Minibinder substitutions against a Spizellomyces MEKHLA domain-containing protein

Target sequence: MWYHTPTTLGNVHRAIVSFHHYFNQTLVPFTARPSKNELLKVADTVYALPFIFLTHTGTPTGGHDPIYNFGNEKALSVFGRTPAELLQFPSRLSAGPDERTRREDFMREVAVKGCVKDYDCIRVKKDGSPLKMWDGYVWNVRDESGEIVGQAAMFKKWQDQ

Starting binder, 63 residues: MKNFEPLKGLTKEEERYILKHGKKIFLEAKEFGLTPEEEQEFKDVLEYRRIQFGISKEEFDKM

Computed backbone of the complex, before any changes:
């Protein structure tokens, strides 16, 4: 599996730990200091979730636009992108021109608050068509020291527009 | 036939960063095991982006 790398397994685990930290909910069972087998199990479970699950790189101070570094099977299917395509895709370009200011304001809110629940948005699929997503969670991904290393999003509902 | 998505509205610095990011992820994924189909997909997308961004093979190899 393309996501079975130490870097990606670590990032997915951090996203799951951070979800628990911000929302006081356990999306996928985890341990704080996982073995390699536990990292694999967490990532495989996230990959198979019946929700759109995405992460991207970077902090607001990173100097470059965030680029996706993980998308689960549902996210890949719904957006119509392969892993190779997603992993070269800046998250900013997932929003059409009319949506970008609202996305920027929202991303600033997440940066300050750490997380947002009940988010809804419209994004652009590979074929250019609009996708509405809602019942969404967006949160900062923290590393083991508490430093922000990225951002994650999960949407439980979506509809082609 | 594969239809790769063009990316627009990027500075040259953004283009180089995107390609470098994708190359780094590919090389790690290849090290830890890709199917022949997955490996070819990564290669095809990276080559498409390299050409789209006007980056030579020599510069790409040095990234």
């Amino acid at each position: 599996m393309w996501y079975h790398t130490p870097t990606t397994l670590g990032n997915v685990h951090r996203a799951i730990v951070s979800f628990h930290h911000y929302f006081n909910q356990t999306l996928v069972p985890f341990t704080a200091r996982p073995s390699k087998n536990e990292l694999l199990k967490v990532a495989d479970t996230v990959y198979a979730l019946p929700f759109i699950f995405l992460t991207h790189t970077g902090t607001p101070t990173g100097g470059h636009d965030p680029i996706y570094n993980f998308g689960n099977e549902k996210a890949l299917s719904v957006f119509g992108r392969t892993p190779a395509e997603l992993l070269q895709f800046p998250s900013r370009l997932s929003a059409g021109p009319d949506e970008r200011t609202r996305r920027e304001d929202f991303m600033r809110e997440v940066a300050v608050k750490g997380c947002v629940k009940d988010y809804d948005c419209i994004r652009v699929k590979k074929d250019g068509s609009p996708l509405k997503m809602w019942d969404g969670y967006v949160w900062n991904v923290r590393d083991e020291s508490g430093e922000i290393v990225g951002q994650a999003a999960m949407f439980k509902k979506w509809q082609d527009q | 036939m594969k239809n790769f998505e063009p990316l627009k509205g990027l500075t040259k610095e953004e283009e180089r960063y995107i390609l470098k990011h994708g190359k780094k992820i590919f090389l790690e994924a290849k090290e830890f095991g890709l199917t022949p189909e997955e490996e070819q997909e990564f290669k095809d997308v990276l080559e498409y982006r390299r050409i789209q961004f006007g980056i030579s093979k020599e510069e790409f190899d040095k990234m």

The site on this MEKHLA protein includes its N-terminal residues M1 to T7, a patch from D65 to N69, the stretch from R81 to L93, and K126. The binder meets it with an N-terminal loop, two helices and the loop between them. All structures and binding effects here are computed predictions, not measurements. Each round makes substitutions in the parent, the best design so far, and is compared with it.

Round 1. E14R + F53W gives a better predicted binder and becomes the parent. In helix 1, binder E14 pairs with target R92 but sits near the like charge of target D65. R14 instead packs on D65, forming a salt bridge and a hydrogen bond to its backbone. Position 53 in helix 2 has no steady contact with either side chain, so the charge reversal is the likelier cause, though it is not tested alone.

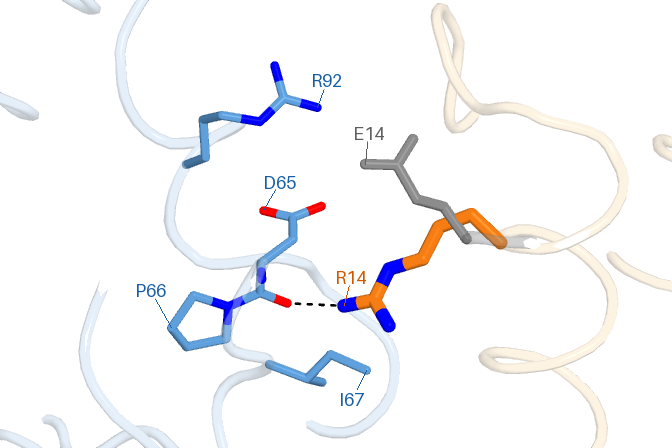
E14R near target D65 and R92, with the old side chain gray, the new one orange and target residues blue. These views use one predicted model apiece and draw its polar contacts as dashes; the text goes by what most predictions agree on, which may be fewer bonds.

Round 2. F4Y leaves predicted binding about the same, and the parent stays. Either ring at this binder loop position rests on target E85, and the added hydroxyl finds no partner on the target.

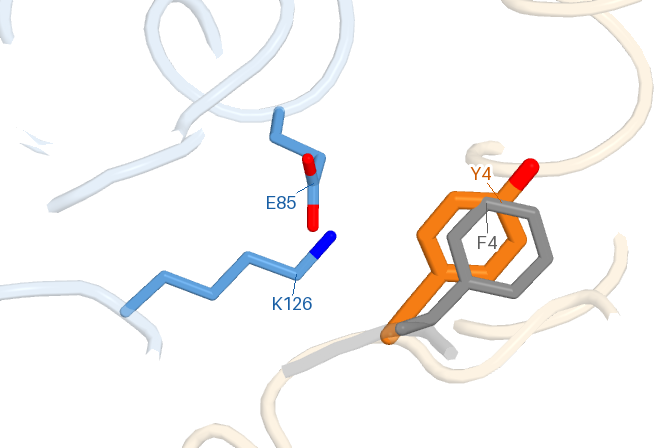
F4Y beside target E85 and K126.

Round 3. Y17L + G33W makes a poorer predicted binder and is dropped. In helix 1, the leucine only grazes target I67, where the tyrosine packs against it. W33, in the connecting loop, adds a backbone hydrogen bond to target W2 and packs on target H4, T5 and P6, but binder F32 loses its hold on T5 and P6. The tryptophan may displace its neighbour, although either substitution could be responsible.

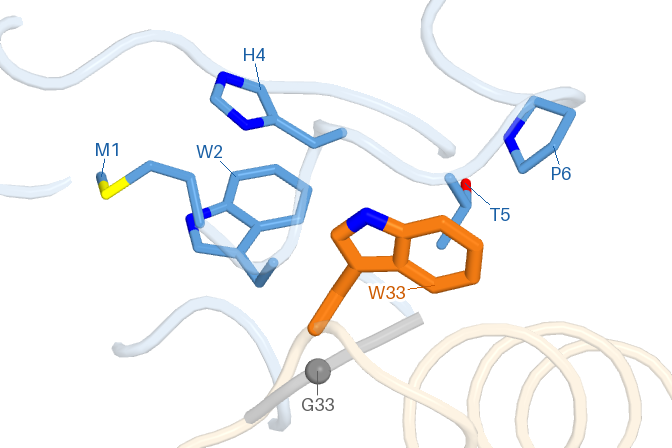
G33W with target W2, H4, T5 and P6.

Round 4. With E5I + Y17I, predicted binding is essentially unchanged, so neither is kept. Binder I5 still touches target K126 but gives up the glutamate's salt bridge to target R81 and its packing on F89. Binder I17 hardly reaches target I67. Binder I18 and H21 gain contacts, which may offset these losses.

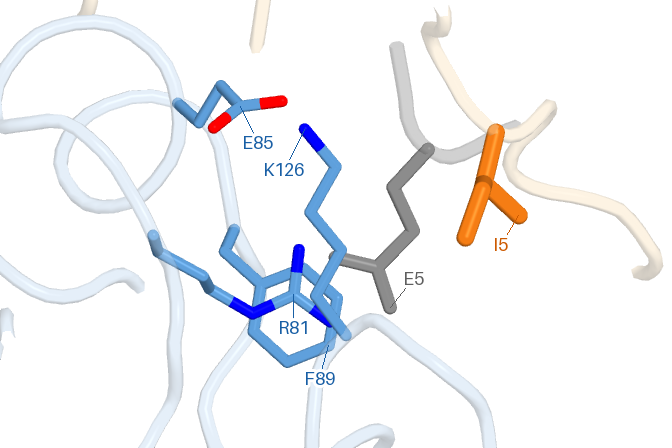
E5I among target R81, E85, F89 and K126.

Round 5. E28T + F32W is a much poorer predicted binder and is set aside. Binder E28, in helix 1, packs on target T5 and hydrogen-bonds to both the side chain and backbone of target T7. The shorter threonine loses both bonds and only brushes T5. Binder W32 keeps the phenylalanine's contacts with target T5 and P6, so suspicion falls mainly on position 28.

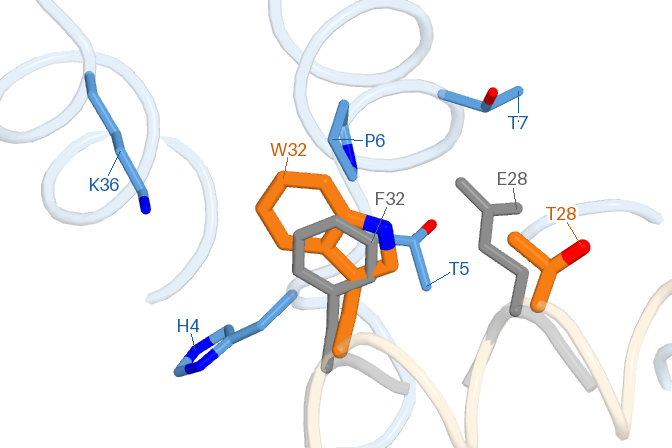
E28T + F32W beside target T5, P6 and T7.

Round 6. E41D yields a better predicted binder, the new parent. In helix 2, binder E41 hydrogen-bonds to target T82 but lies close to the negative charge of target E85. Aspartate keeps the T82 bond, packs on target A84 and hydrogen-bonds to its backbone. Being one carbon shorter seems to place the carboxylate where it finds a second partner and avoids E85.

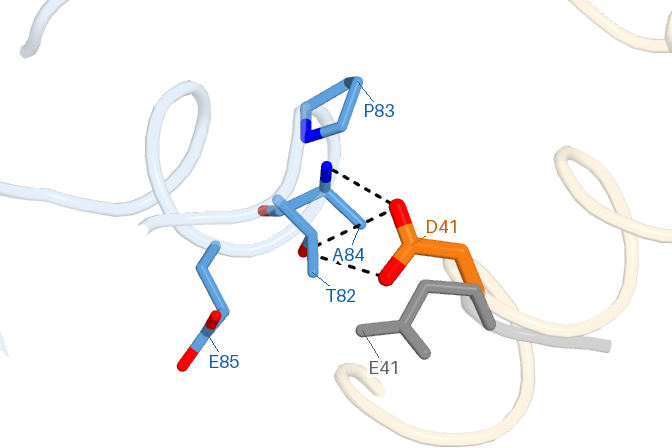
E41D with target T82, A84 and E85.

Round 7. K8L makes no real difference to predicted binding and is not kept. Lysine and leucine alike only skim target L93 from the binder's N-terminal loop, apparently too distant for a hydrophobic side chain to help.

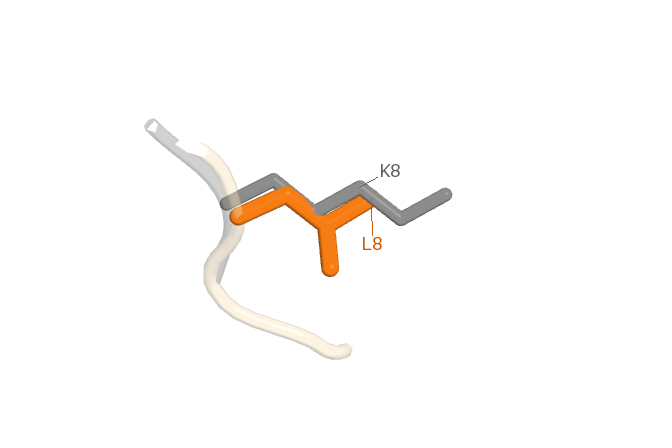
K8L, with no target residue close enough to be drawn.

Round 8. L19S + E38Y produces a far poorer predicted binder, and the parent stands. In helix 1, serine loses the leucine's faint contact with target Q88. In helix 2, binder E38 packs on target M1 and W2 and hydrogen-bonds to the W2 backbone, whereas Y38 packs on W2 and P83 without that bond. Binder F42 also loses W2. The ring may crowd this corner, or serine may weaken the binder's own fold.

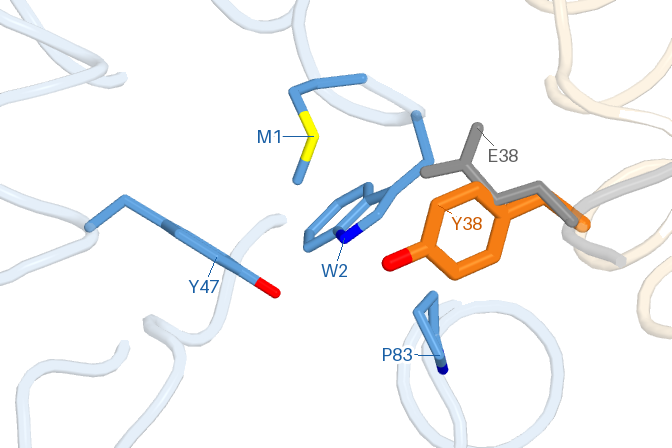
E38Y near target M1, W2 and P83.

Round 9. A29R + E38I is also a much poorer predicted binder and is discarded. The variant has no reliably predicted placement, so its contacts cannot be read. In the parent, binder A29 in helix 1 lies just within reach of target W2 and T5, where arginine may not fit. The β-branched isoleucine could also suit helix 2 less well than glutamate.

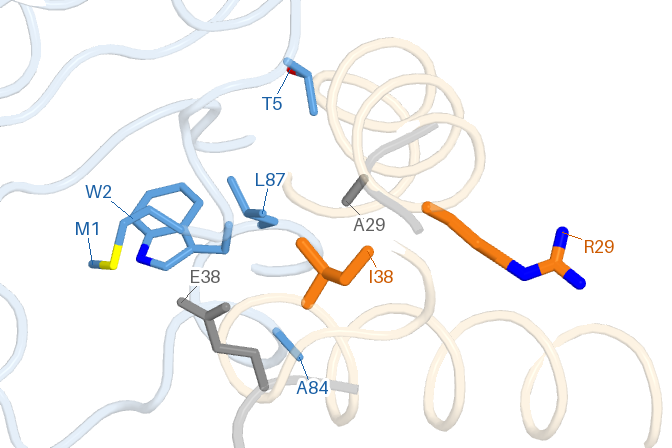
A29R + E38I laid onto the parent's pose, near target M1, W2 and T5.

Round 10. F32Y predicts about as good a binder as the parent, which stays. Tyrosine keeps the phenylalanine's packing on target P6 and adds target T5, but its hydroxyl makes no hydrogen bond to the target.

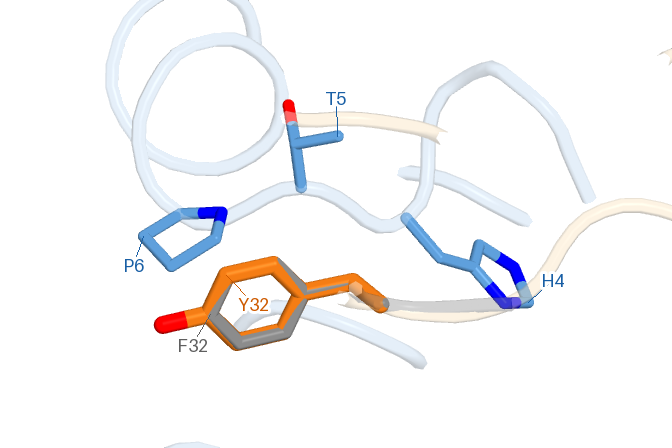
F32Y beside target T5 and P6.

Round 11. D41F gives a far poorer predicted binder and is not adopted. No dependable pose emerges. Phenylalanine cannot make the aspartate's hydrogen bonds to target T82 and A84, and its ring is probably too large for the space.

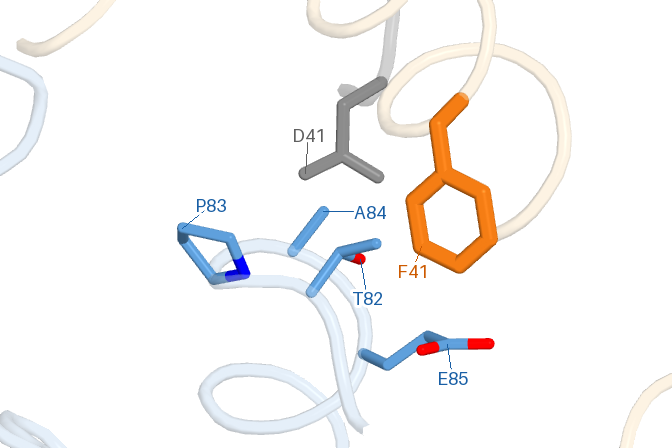
D41F with target T82, P83, A84 and E85.

Round 12. L7F + G33R is a poorer predicted binder, so the parent remains. The two loop positions keep their contacts, 7 on target F89 and 33 faintly on target M1, but the binder shifts. Its N3 loses a backbone hydrogen bond to target K126 and its E5 loses the salt bridge to target R81, while its F4 moves from target E85 to V124 and G128. The larger ring at 7 may push this loop aside.

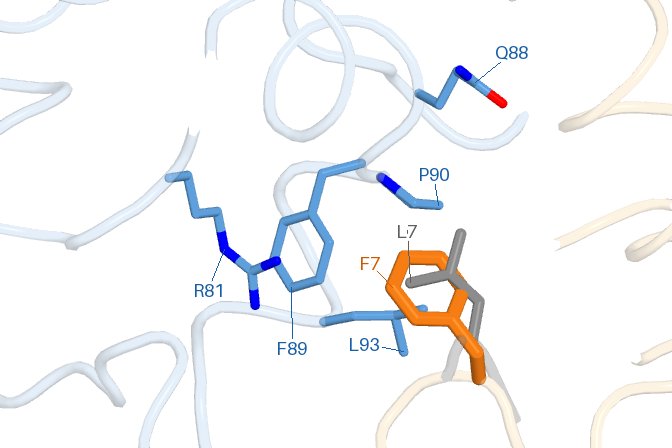
L7F near target F89, P90 and L93.

Round 13. Y17L + I18P results in a much poorer predicted binder and is dropped. Binder L17 still packs on target I67, and position 18 keeps target Q88 while trading P90 for I67. Binder R14 loses its hydrogen bond to target D65 and sits near the like charge of target R92. Proline lacks the backbone NH that a helix needs, so distortion of helix 1 is a plausible cause.

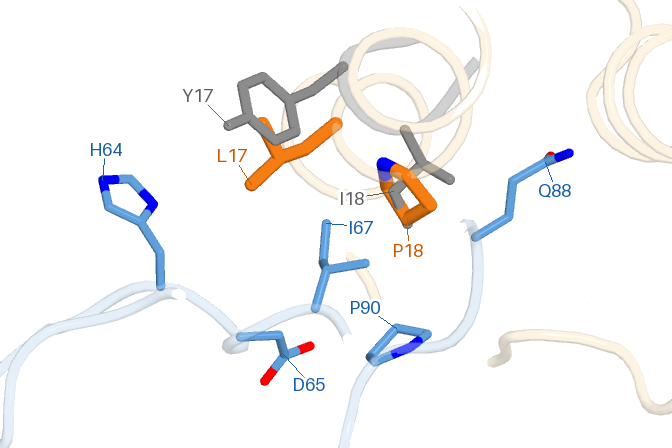
Y17L + I18P with target D65, I67, Q88 and P90.

Round 14. G22L + F32Y makes a better predicted binder and takes over as parent. Binder G22, in helix 1, scarcely touches target Q88, while leucine packs on target A84, L87 and Q88. Binder H21 next door gains hydrogen bonds to the backbone of target Y68 and L87, and position 32 stays on target P6. Since F32Y alone changes little in round 10, the gain probably comes from leucine filling a gap, and perhaps steadying the helix.

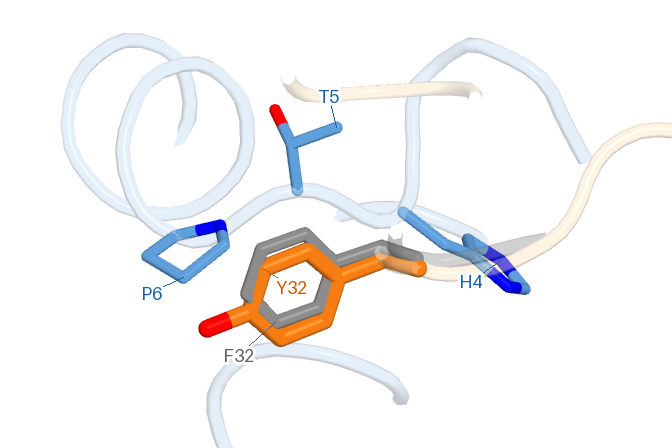
F32Y beside target H4, T5 and P6.

Round 15. V45L leaves the design level with the parent in predicted binding and is not kept. Both side chains pack from helix 2 onto target A84, E85 and Q88. Binder L22 loses target A84 and binder H21 loses its hydrogen bonds, while small gains appear elsewhere, so the extra bulk seems only to redistribute contacts.

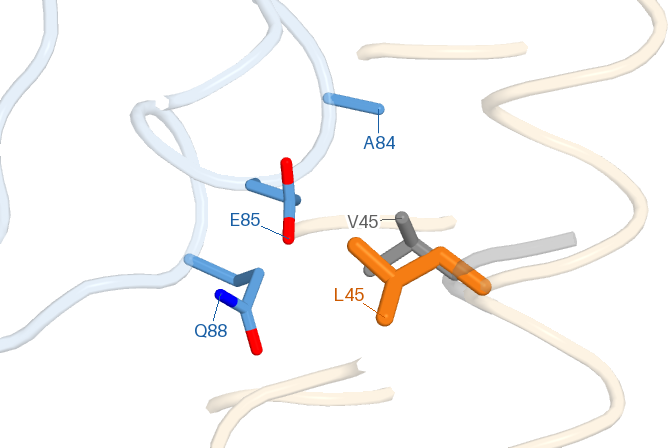
V45L against target A84, E85 and Q88.

Round 16. E38A has little effect on predicted binding, and the parent stays. Alanine gives up all the glutamate's contacts with target M1 and W2, which therefore look dispensable. The setbacks in rounds 8 and 9 more likely reflect the side chains introduced at 38, or the accompanying substitutions.

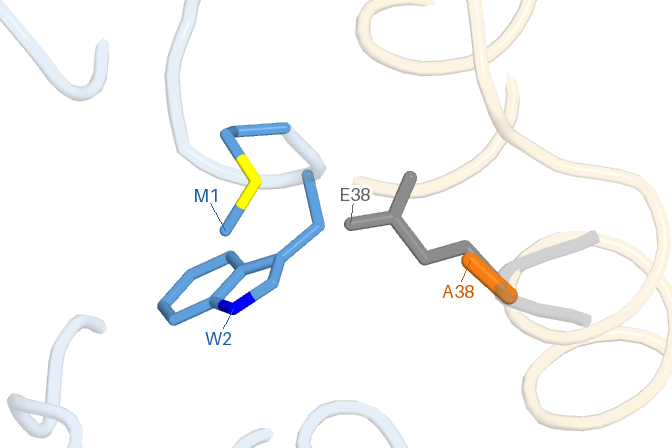
E38A near target M1 and W2.

Round 17. E28P is a far poorer predicted binder and is discarded. Like threonine in round 5, proline loses both hydrogen bonds to target T7 and only grazes target T5. Binder L22 also loses target Q88. Proline may bend helix 1 as well, but the loss common to both variants points to the T7 bonds.

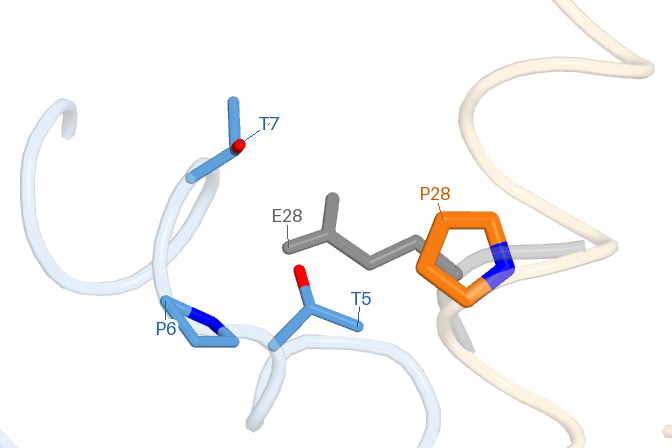
E28P with target T5, P6 and T7.

Round 18. Y32I + D41Y gives a much poorer predicted binder and is not carried forward. The complex cannot be modelled with confidence. Isoleucine removes the ring that rests on target P6, and tyrosine replaces the carboxylate bonded to target T82 and A84. Given round 11, an aromatic at 41 could be enough to explain the result.

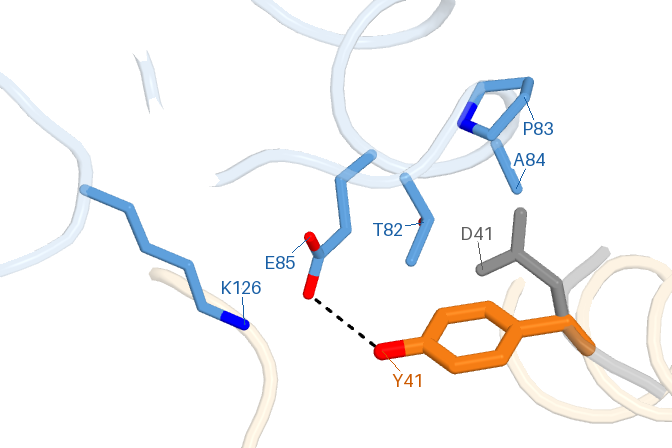
D41Y beside target T82, A84 and E85.

Round 19. M1I + R49A yields a poorer predicted binder, leaving the parent in place. At the binder's N-terminus, isoleucine loses the methionine's slight contact with target E85. In helix 2, alanine cannot make the arginine's hydrogen bond to target Q88. Binder E5 also lets go of target R81, F89 and K126, and the cost cannot be assigned to one substitution.

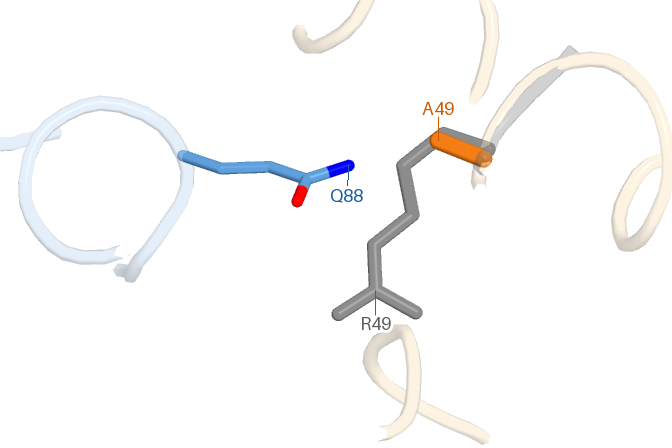
R49A near target Q88.

The best design is the parent from round 14, carrying E14R + G22L + F32Y + E41D + F53W. It is a far better predicted binder than the start, with a confidently modelled interface.

Final sequence: MKNFEPLKGLTKERERYILKHLKKIFLEAKEYGLTPEEEQDFKDVLEYRRIQWGISKEEFDKM

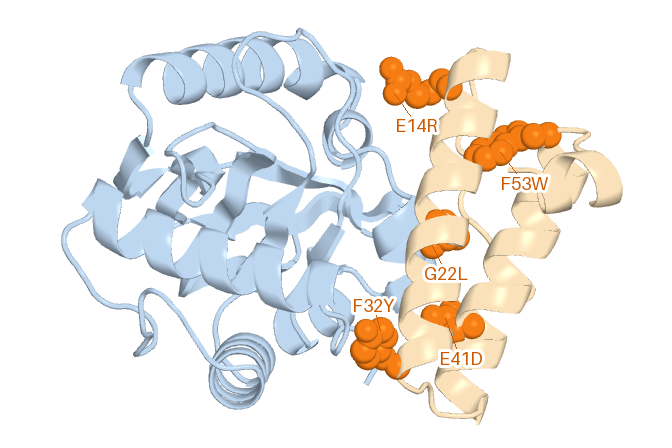
The final complex, with the target pale blue, the binder pale orange and side chains that differ from the start as orange spheres.

Against this target, the predictions favor a hydrophobic centre flanked by carboxylates of the right reach. Binder L22, I25, F42 and V45 together cover target A84, L87 and Q88, with leucine preferred to glycine at 22. The clearest polar anchors are binder E28, bonded to target T7, and the short D41, bonded to target T82 and the A84 backbone. Arginine at binder position 14 appears to suit target D65, though the final model shows only packing there. Binder R49 on target Q88 may be worth keeping, and either phenylalanine or tyrosine serves at 32 against target P6.

The predictions tolerate tyrosine at binder position 4, leucine at 8 or 45, and alanine at 38. They disfavor aromatics at 41, losing the glutamate at 28, and proline within helix 1. Larger residues at 7, 29 and 33, tyrosine or isoleucine at 38, leucine at 17 and serine at 19 appear only in poorer pairs, so the case against each is less certain.